The target was the FeS cluster biogenesis domain-containing protein from an Archaeoglobales archaeon.

Target sequence: MLISEKAVEYLRENSIKEIRLSLFFDCSIKIKIELRKETSGQGIDFGGINVIADEDTLLFLEGLVIDVDLSNGGLIFRPE

Starting nanobody: EVQLVESGGGLVQAGGSLRLSCVASGITVSKFPLAWYRQPPGNERDWVATIARRLKFYADSVKGRFTVSRDNAKNTLYLQMNSLEPEDTATYYCWDFVYQIWGQGTLVTVSS

All structures and binding outcomes described here were computed, not measured.

## Round 1: P33T/V98A

According to the prediction, P33T/V98A bound worse than the starting design, which remained the current lead. P33 in CDR1 had rested against target F60 and L64, and V98 in CDR3 against the same leucine. The variant could not be placed reliably, so a loss of nonpolar packing was only a possible cause.

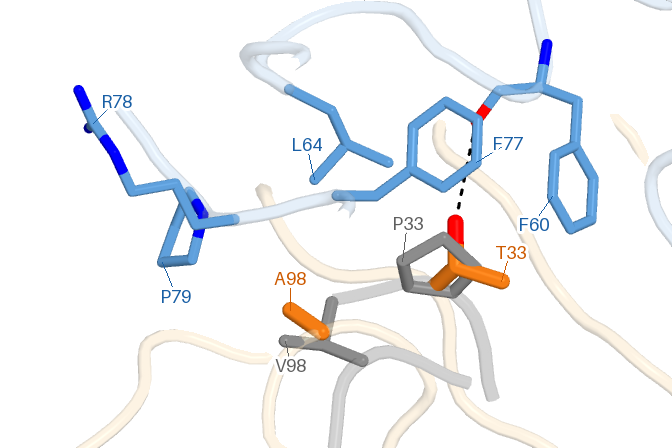
P33T/V98A near target F60, L64 and P79, with old side chains in gray, new ones in orange and target residues in blue. Throughout, dashed lines are the polar contacts of just the one model drawn; some don't hold up in repeat predictions, and the text doesn't count them.

## Round 2: V29L

The V29L variant engaged the target less strongly than the current lead in the model. Neither side chain at this CDR1 position made a lasting target contact. Binder V98 gained packing against target P79, which did not explain the decline.

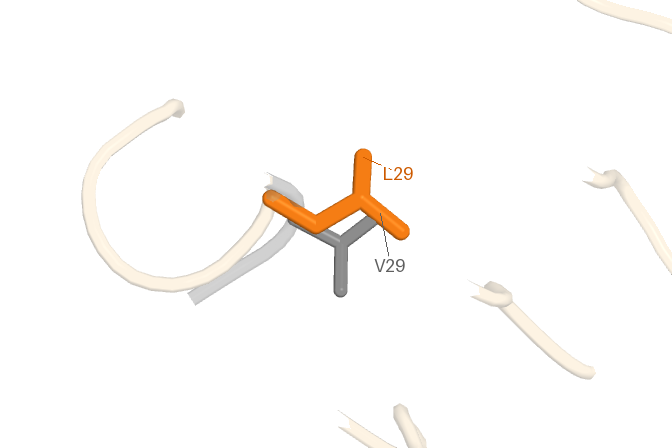
The binder's V29L swap, with no target residue close enough to draw.

## Round 3: A52V/F97W

Assessed computationally, A52V/F97W underperformed the current lead. A52 in CDR2 had touched target F60, while F97 in CDR3 lay among target I31, F60, L64 and F77. Both swaps added bulk and may have crowded this hydrophobic patch, but no dependable complex emerged to show it.

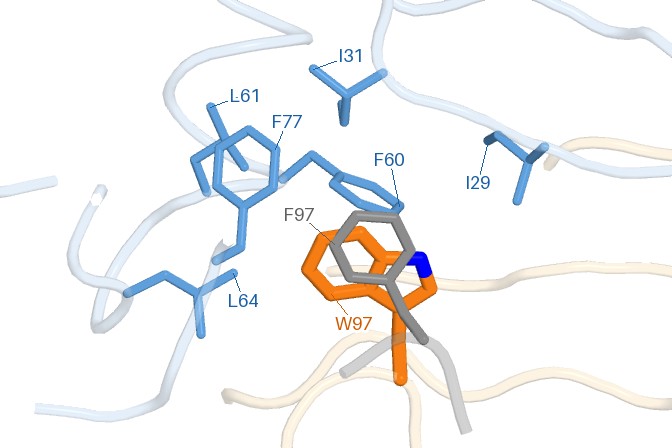
F97W among target I31, F60, L64 and F77.

## Round 4: F32Y/F57V

For F32Y/F57V, the predicted change in binding was negligible, and the lead was kept. Y32 in CDR1 met target P79 as phenylalanine had. V57 in CDR2 retained target F25 but gave up L23 and D56. New packing of binder R54 on target L59 and binder L55 on target F60 may have compensated.

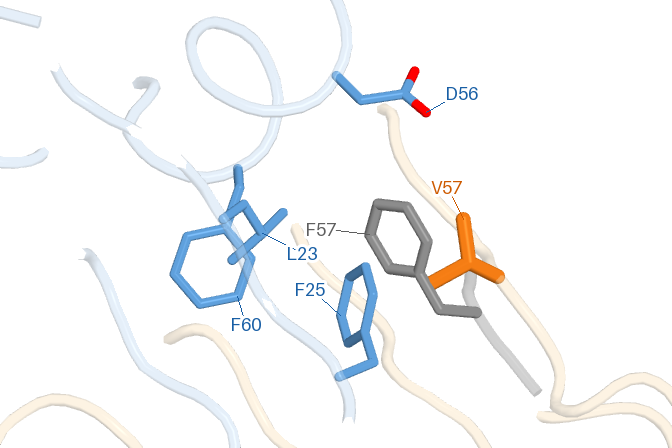
F57V beside target L23, F25 and D56.

## Round 5: P33S/R53N

P33S/R53N: a worse predicted binder than the current lead. The polar S33 kept target F60 but lost L64, while N53 in CDR2 touched target L59 and hydrogen-bonded to E62. Binder R54 lost its salt bridge to target E62, and framework Y37 its hydrogen bond to the target I29 backbone. These losses plausibly outweighed the gains, though neither swap could be blamed alone.

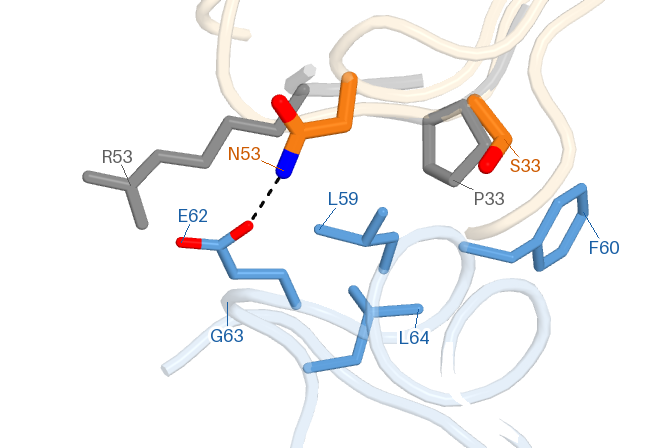
P33S/R53N near target L59, F60, E62 and L64.

## Round 6: F32I/K56I

As a variant of the current lead, F32I/K56I was a stronger predicted binder, and both swaps were carried forward. I32 preserved the nonpolar contact with target P79, and CDR2 position 56 had no stable target contact before or after. Binder R54 added packing to its salt bridge with target E62, but the contacts otherwise offered little explanation.

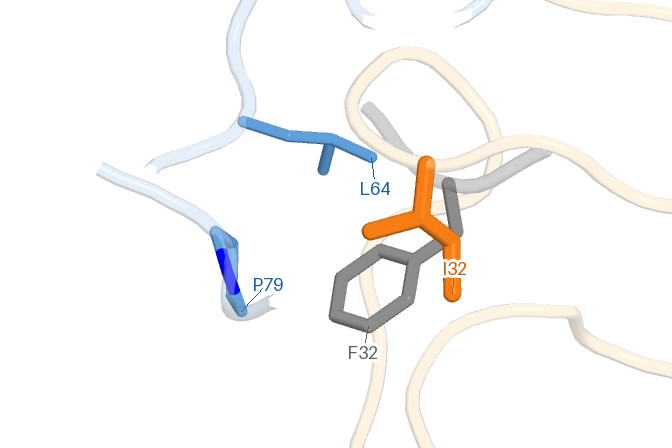
F32I beside target L64 and P79.

## Round 7: V98Y/Y99F

The prediction had V98Y/Y99F binding far worse than the current lead. In CDR3, V98 had by now settled against target P79, and the larger tyrosine also reached F77 and R78. F99 lost the faint touch that Y99 had made on target P79. Binder F97 additionally met target I29, so the broader contacts left the drop unexplained.

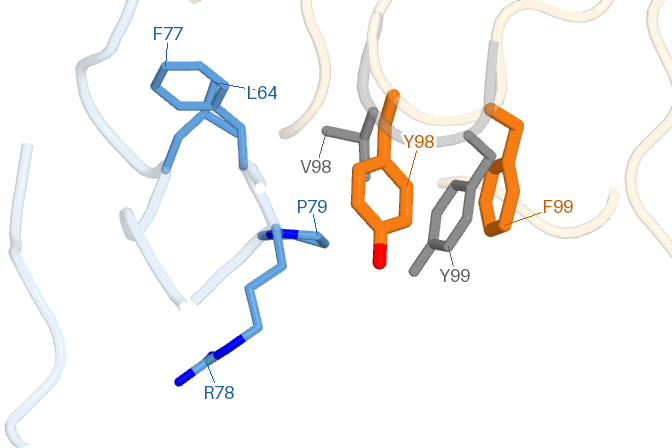
V98Y/Y99F near target F77, R78 and P79.

## Round 8: L55W/F97L

In the model, L55W/F97L engaged the target far less strongly than the current lead did. L55 in CDR2 had lain against D56 and L59 on a target helix, and binder F97 against the hydrophobic patch. No trustworthy bound arrangement was found. Tryptophan may have been too large for the first site, or leucine too small for the second.

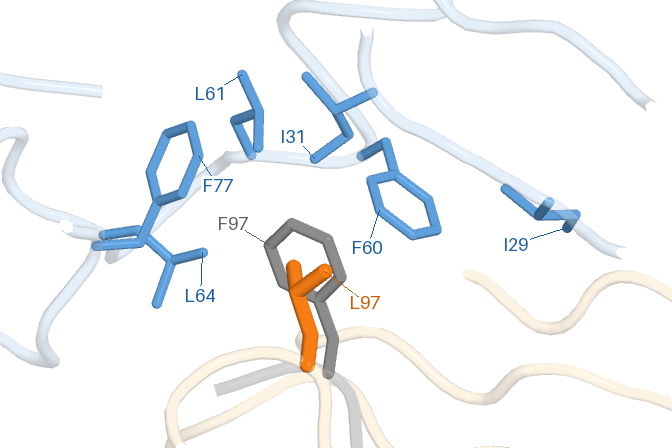
F97L among target I31, F60, L64 and F77.

## Round 9: F97V/Y99E

On assessment, F97V/Y99E fell far below the current lead in predicted binding. Valine removed the ring that had spanned target I31, F60, L64 and F77, and glutamate put a charge where Y99 had grazed target P79. The new contacts were uncertain. A need for phenylalanine at 97 would fit all three replacements, although each came with a second swap.

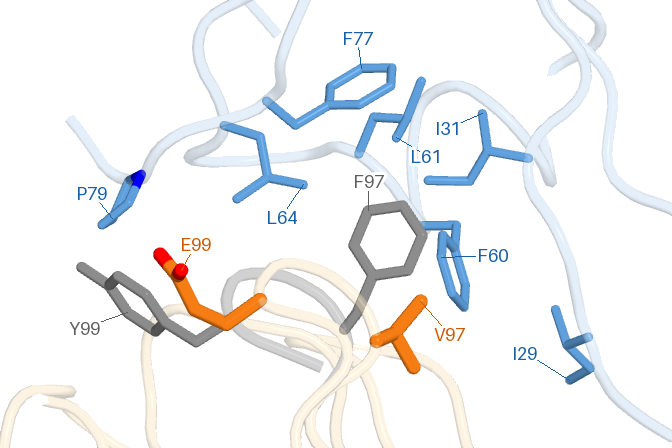
F97V/Y99E near target I31, F60, L64, F77 and P79.

## Round 10: R53H/L55D

The computed change in binding for R53H/L55D was a decrease from the current lead. H53 still leaned on target E62, though histidine is mostly uncharged at neutral pH. D55 kept target L59 but lost D56, and binder T50 left target F25. Less positive charge and an added carboxylate probably suited this acidic stretch poorly.

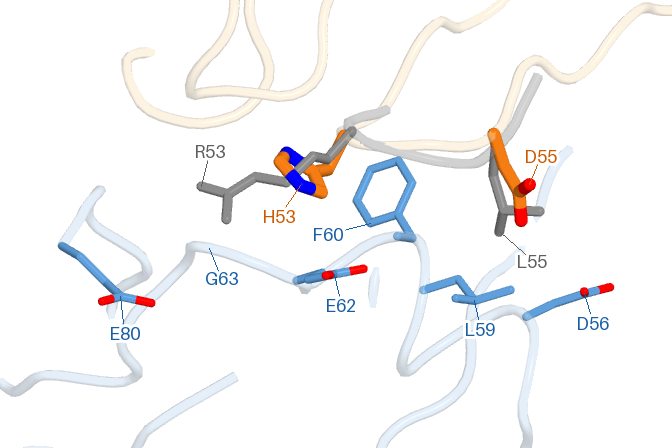
R53H/L55D beside target D56, L59 and E62.

## Round 11: R54W

R54W: a weaker binder than the current lead, by prediction. Tryptophan in CDR2 lay against target L59 and E62 but could not reproduce arginine's salt bridge to the glutamate. Binder T50 also lost target F25 and F60, and binder F57 lost target D56. Aromatic surface appeared to be a poor substitute for the charge pair.

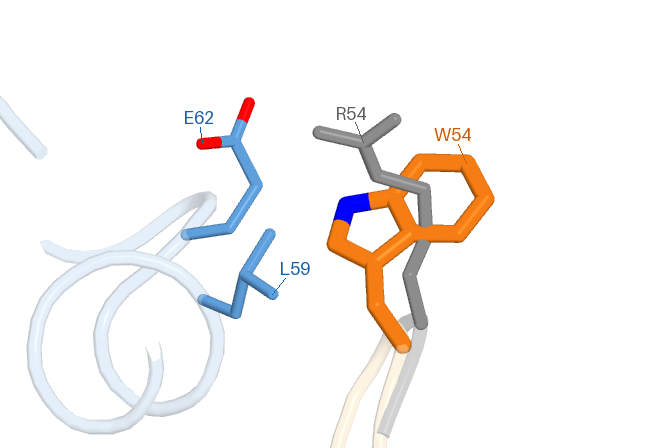
R54W beside target L59 and E62.

## Round 12: F57L

Made on the current lead, F57L was a stronger binder in the model and became the new lead. Leucine kept target F25 and released L23 and D56. Binder R54 gained target L59, while binder T50 lost target F25. The smaller hydrophobic side chain may have let CDR2 settle better against the helix. Valine had produced similar contacts in round 4 without a predicted gain, but alongside F32Y and on an earlier lead.

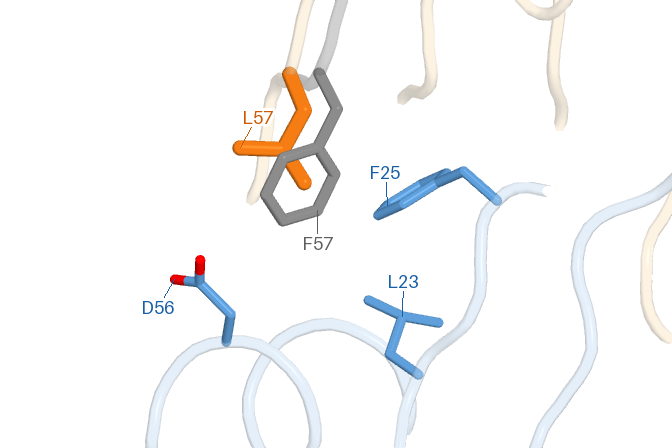
F57L beside target L23, F25 and D56.

## Round 13: A52I

A52I was predicted to bind far worse than the current lead. Isoleucine touched target F60, as alanine had. Binder R53 gained a hydrogen bond to the target E62 backbone, but binder R54 lost its packing against target L59 and E62. The branched side chain probably displaced the loop, in keeping with the result for A52V/F97W.

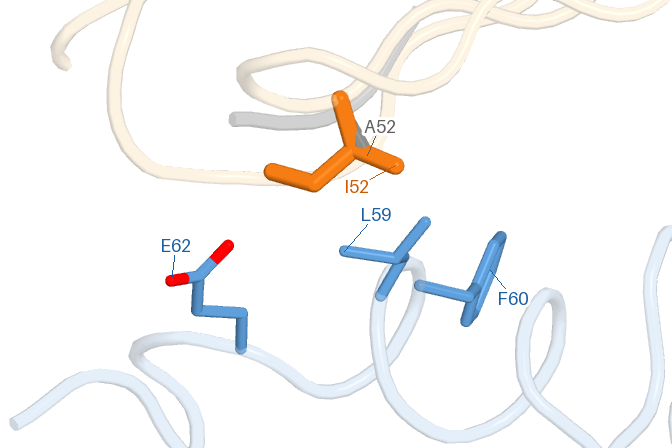
A52I near target L59, F60 and E62.

## Round 14: I32V/R53K

The modelled I32V/R53K variant engaged the target about as strongly as the current lead, which was retained. The shorter V32 only brushed target P79, while K53 preserved both the positive charge and the contact with target E62. Together, these conservative swaps appeared to be tolerated.

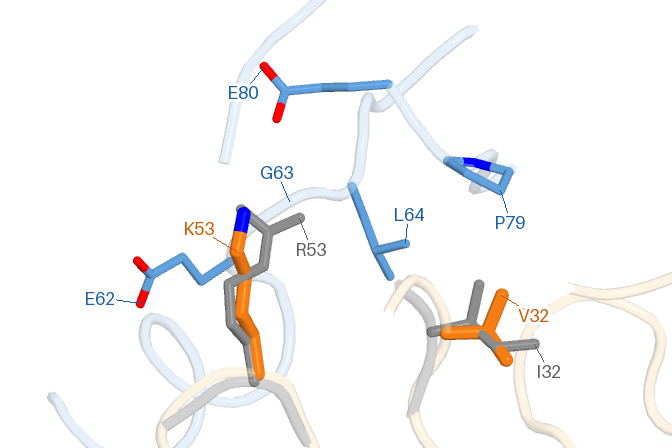
I32V/R53K near target E62 and P79.

## Round 15: V29L/A35Y

When assessed, V29L/A35Y outperformed the current lead in predicted binding, and both swaps were kept. Binder position 29 still made no steady target contact. In CDR1, A35 had scarcely reached target I29, whereas Y35 packed against it and hydrogen-bonded to its backbone. Binder Y37 moved its own hydrogen bond from that backbone to target S28.

Binder W47 gained target S28 and binder L57 gained target I29, while binder T50 lost target I29 and F60. Since V29L alone had scored worse in round 2, tyrosine seemed the likelier contributor, but it was not tested alone.

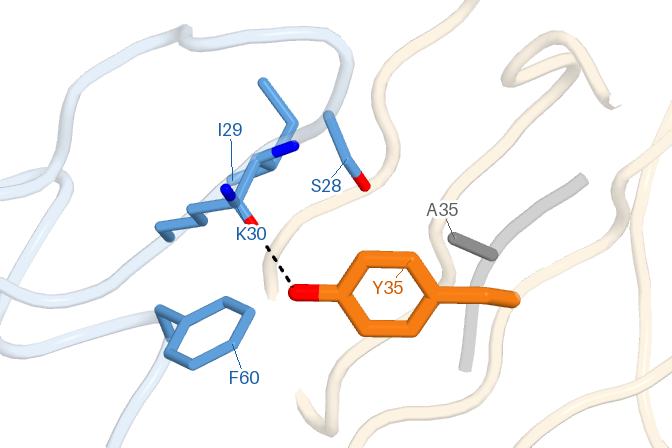
A35Y beside target S28, I29 and K30.

## Round 16: I32L/Y35A

As a variant of the current lead, I32L/Y35A was predicted to bind about equally well, and the lead stood. L32 only grazed target P79, and A35 gave up the packing and hydrogen bond at target I29. Binder Y37 shifted to bond with the backbones of target D26 and S28 and touch C27. That may have compensated, and it cautioned against treating Y35 as essential.

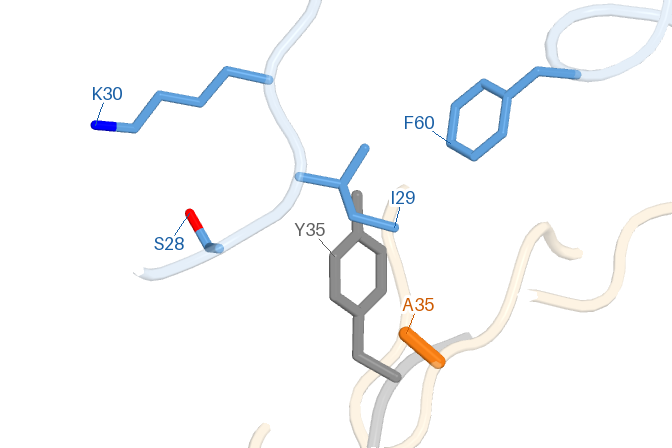
Y35A beside target S28, I29 and K30.

## The final design

The best design was the round 15 lead, carrying V29L/F32I/A35Y/K56I/F57L. It was predicted to bind far better than the start, with a confidently modelled interface.

Final sequence: EVQLVESGGGLVQAGGSLRLSCVASGITLSKIPLYWYRQPPGNERDWVATIARRLILYADSVKGRFTVSRDNAKNTLYLQMNSLEPEDTATYYCWDFVYQIWGQGTLVTVSS

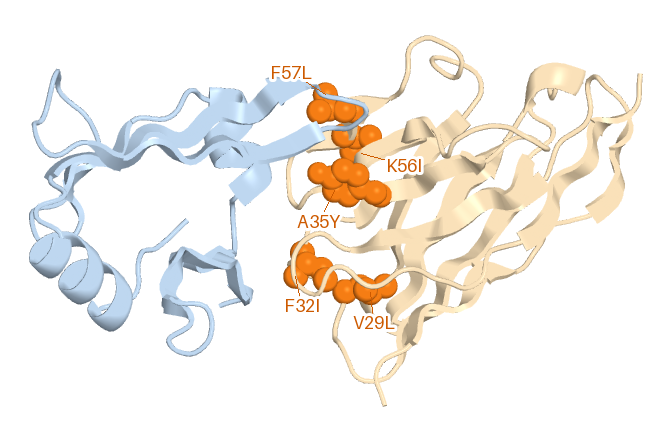
The final complex, with the target in pale blue, the binder in pale orange and side chains that differ from the start as orange spheres.

## What this target wants

The predictions favored nonpolar coverage of the target patch formed by I31, F60, L64 and F77, with phenylalanine at binder 97, proline at 33 and a small alanine at 52. Binder position 32 was more permissive, with isoleucine covering target P79 in the best design.

Near target E62, they favored positive side chains: arginine or lysine at binder 53 and a salt-bridging arginine at 54. Leucine suited binder 55, against the target helix, and did better than phenylalanine at 57. Around target S28 and I29, binder Y35, Y37 and W47 supplied aromatic packing, and the tyrosines added hydrogen bonds, although alanine at 35 was tolerated alongside I32L.

The predictions argued most directly against a bulky residue at binder 52 and tryptophan at 54. Paired swaps also counted against replacing binder F97, P33 or V98, or putting aspartate or tryptophan at 55, though individual effects there remained unresolved. Extra contacts alone did not ensure better predicted binding.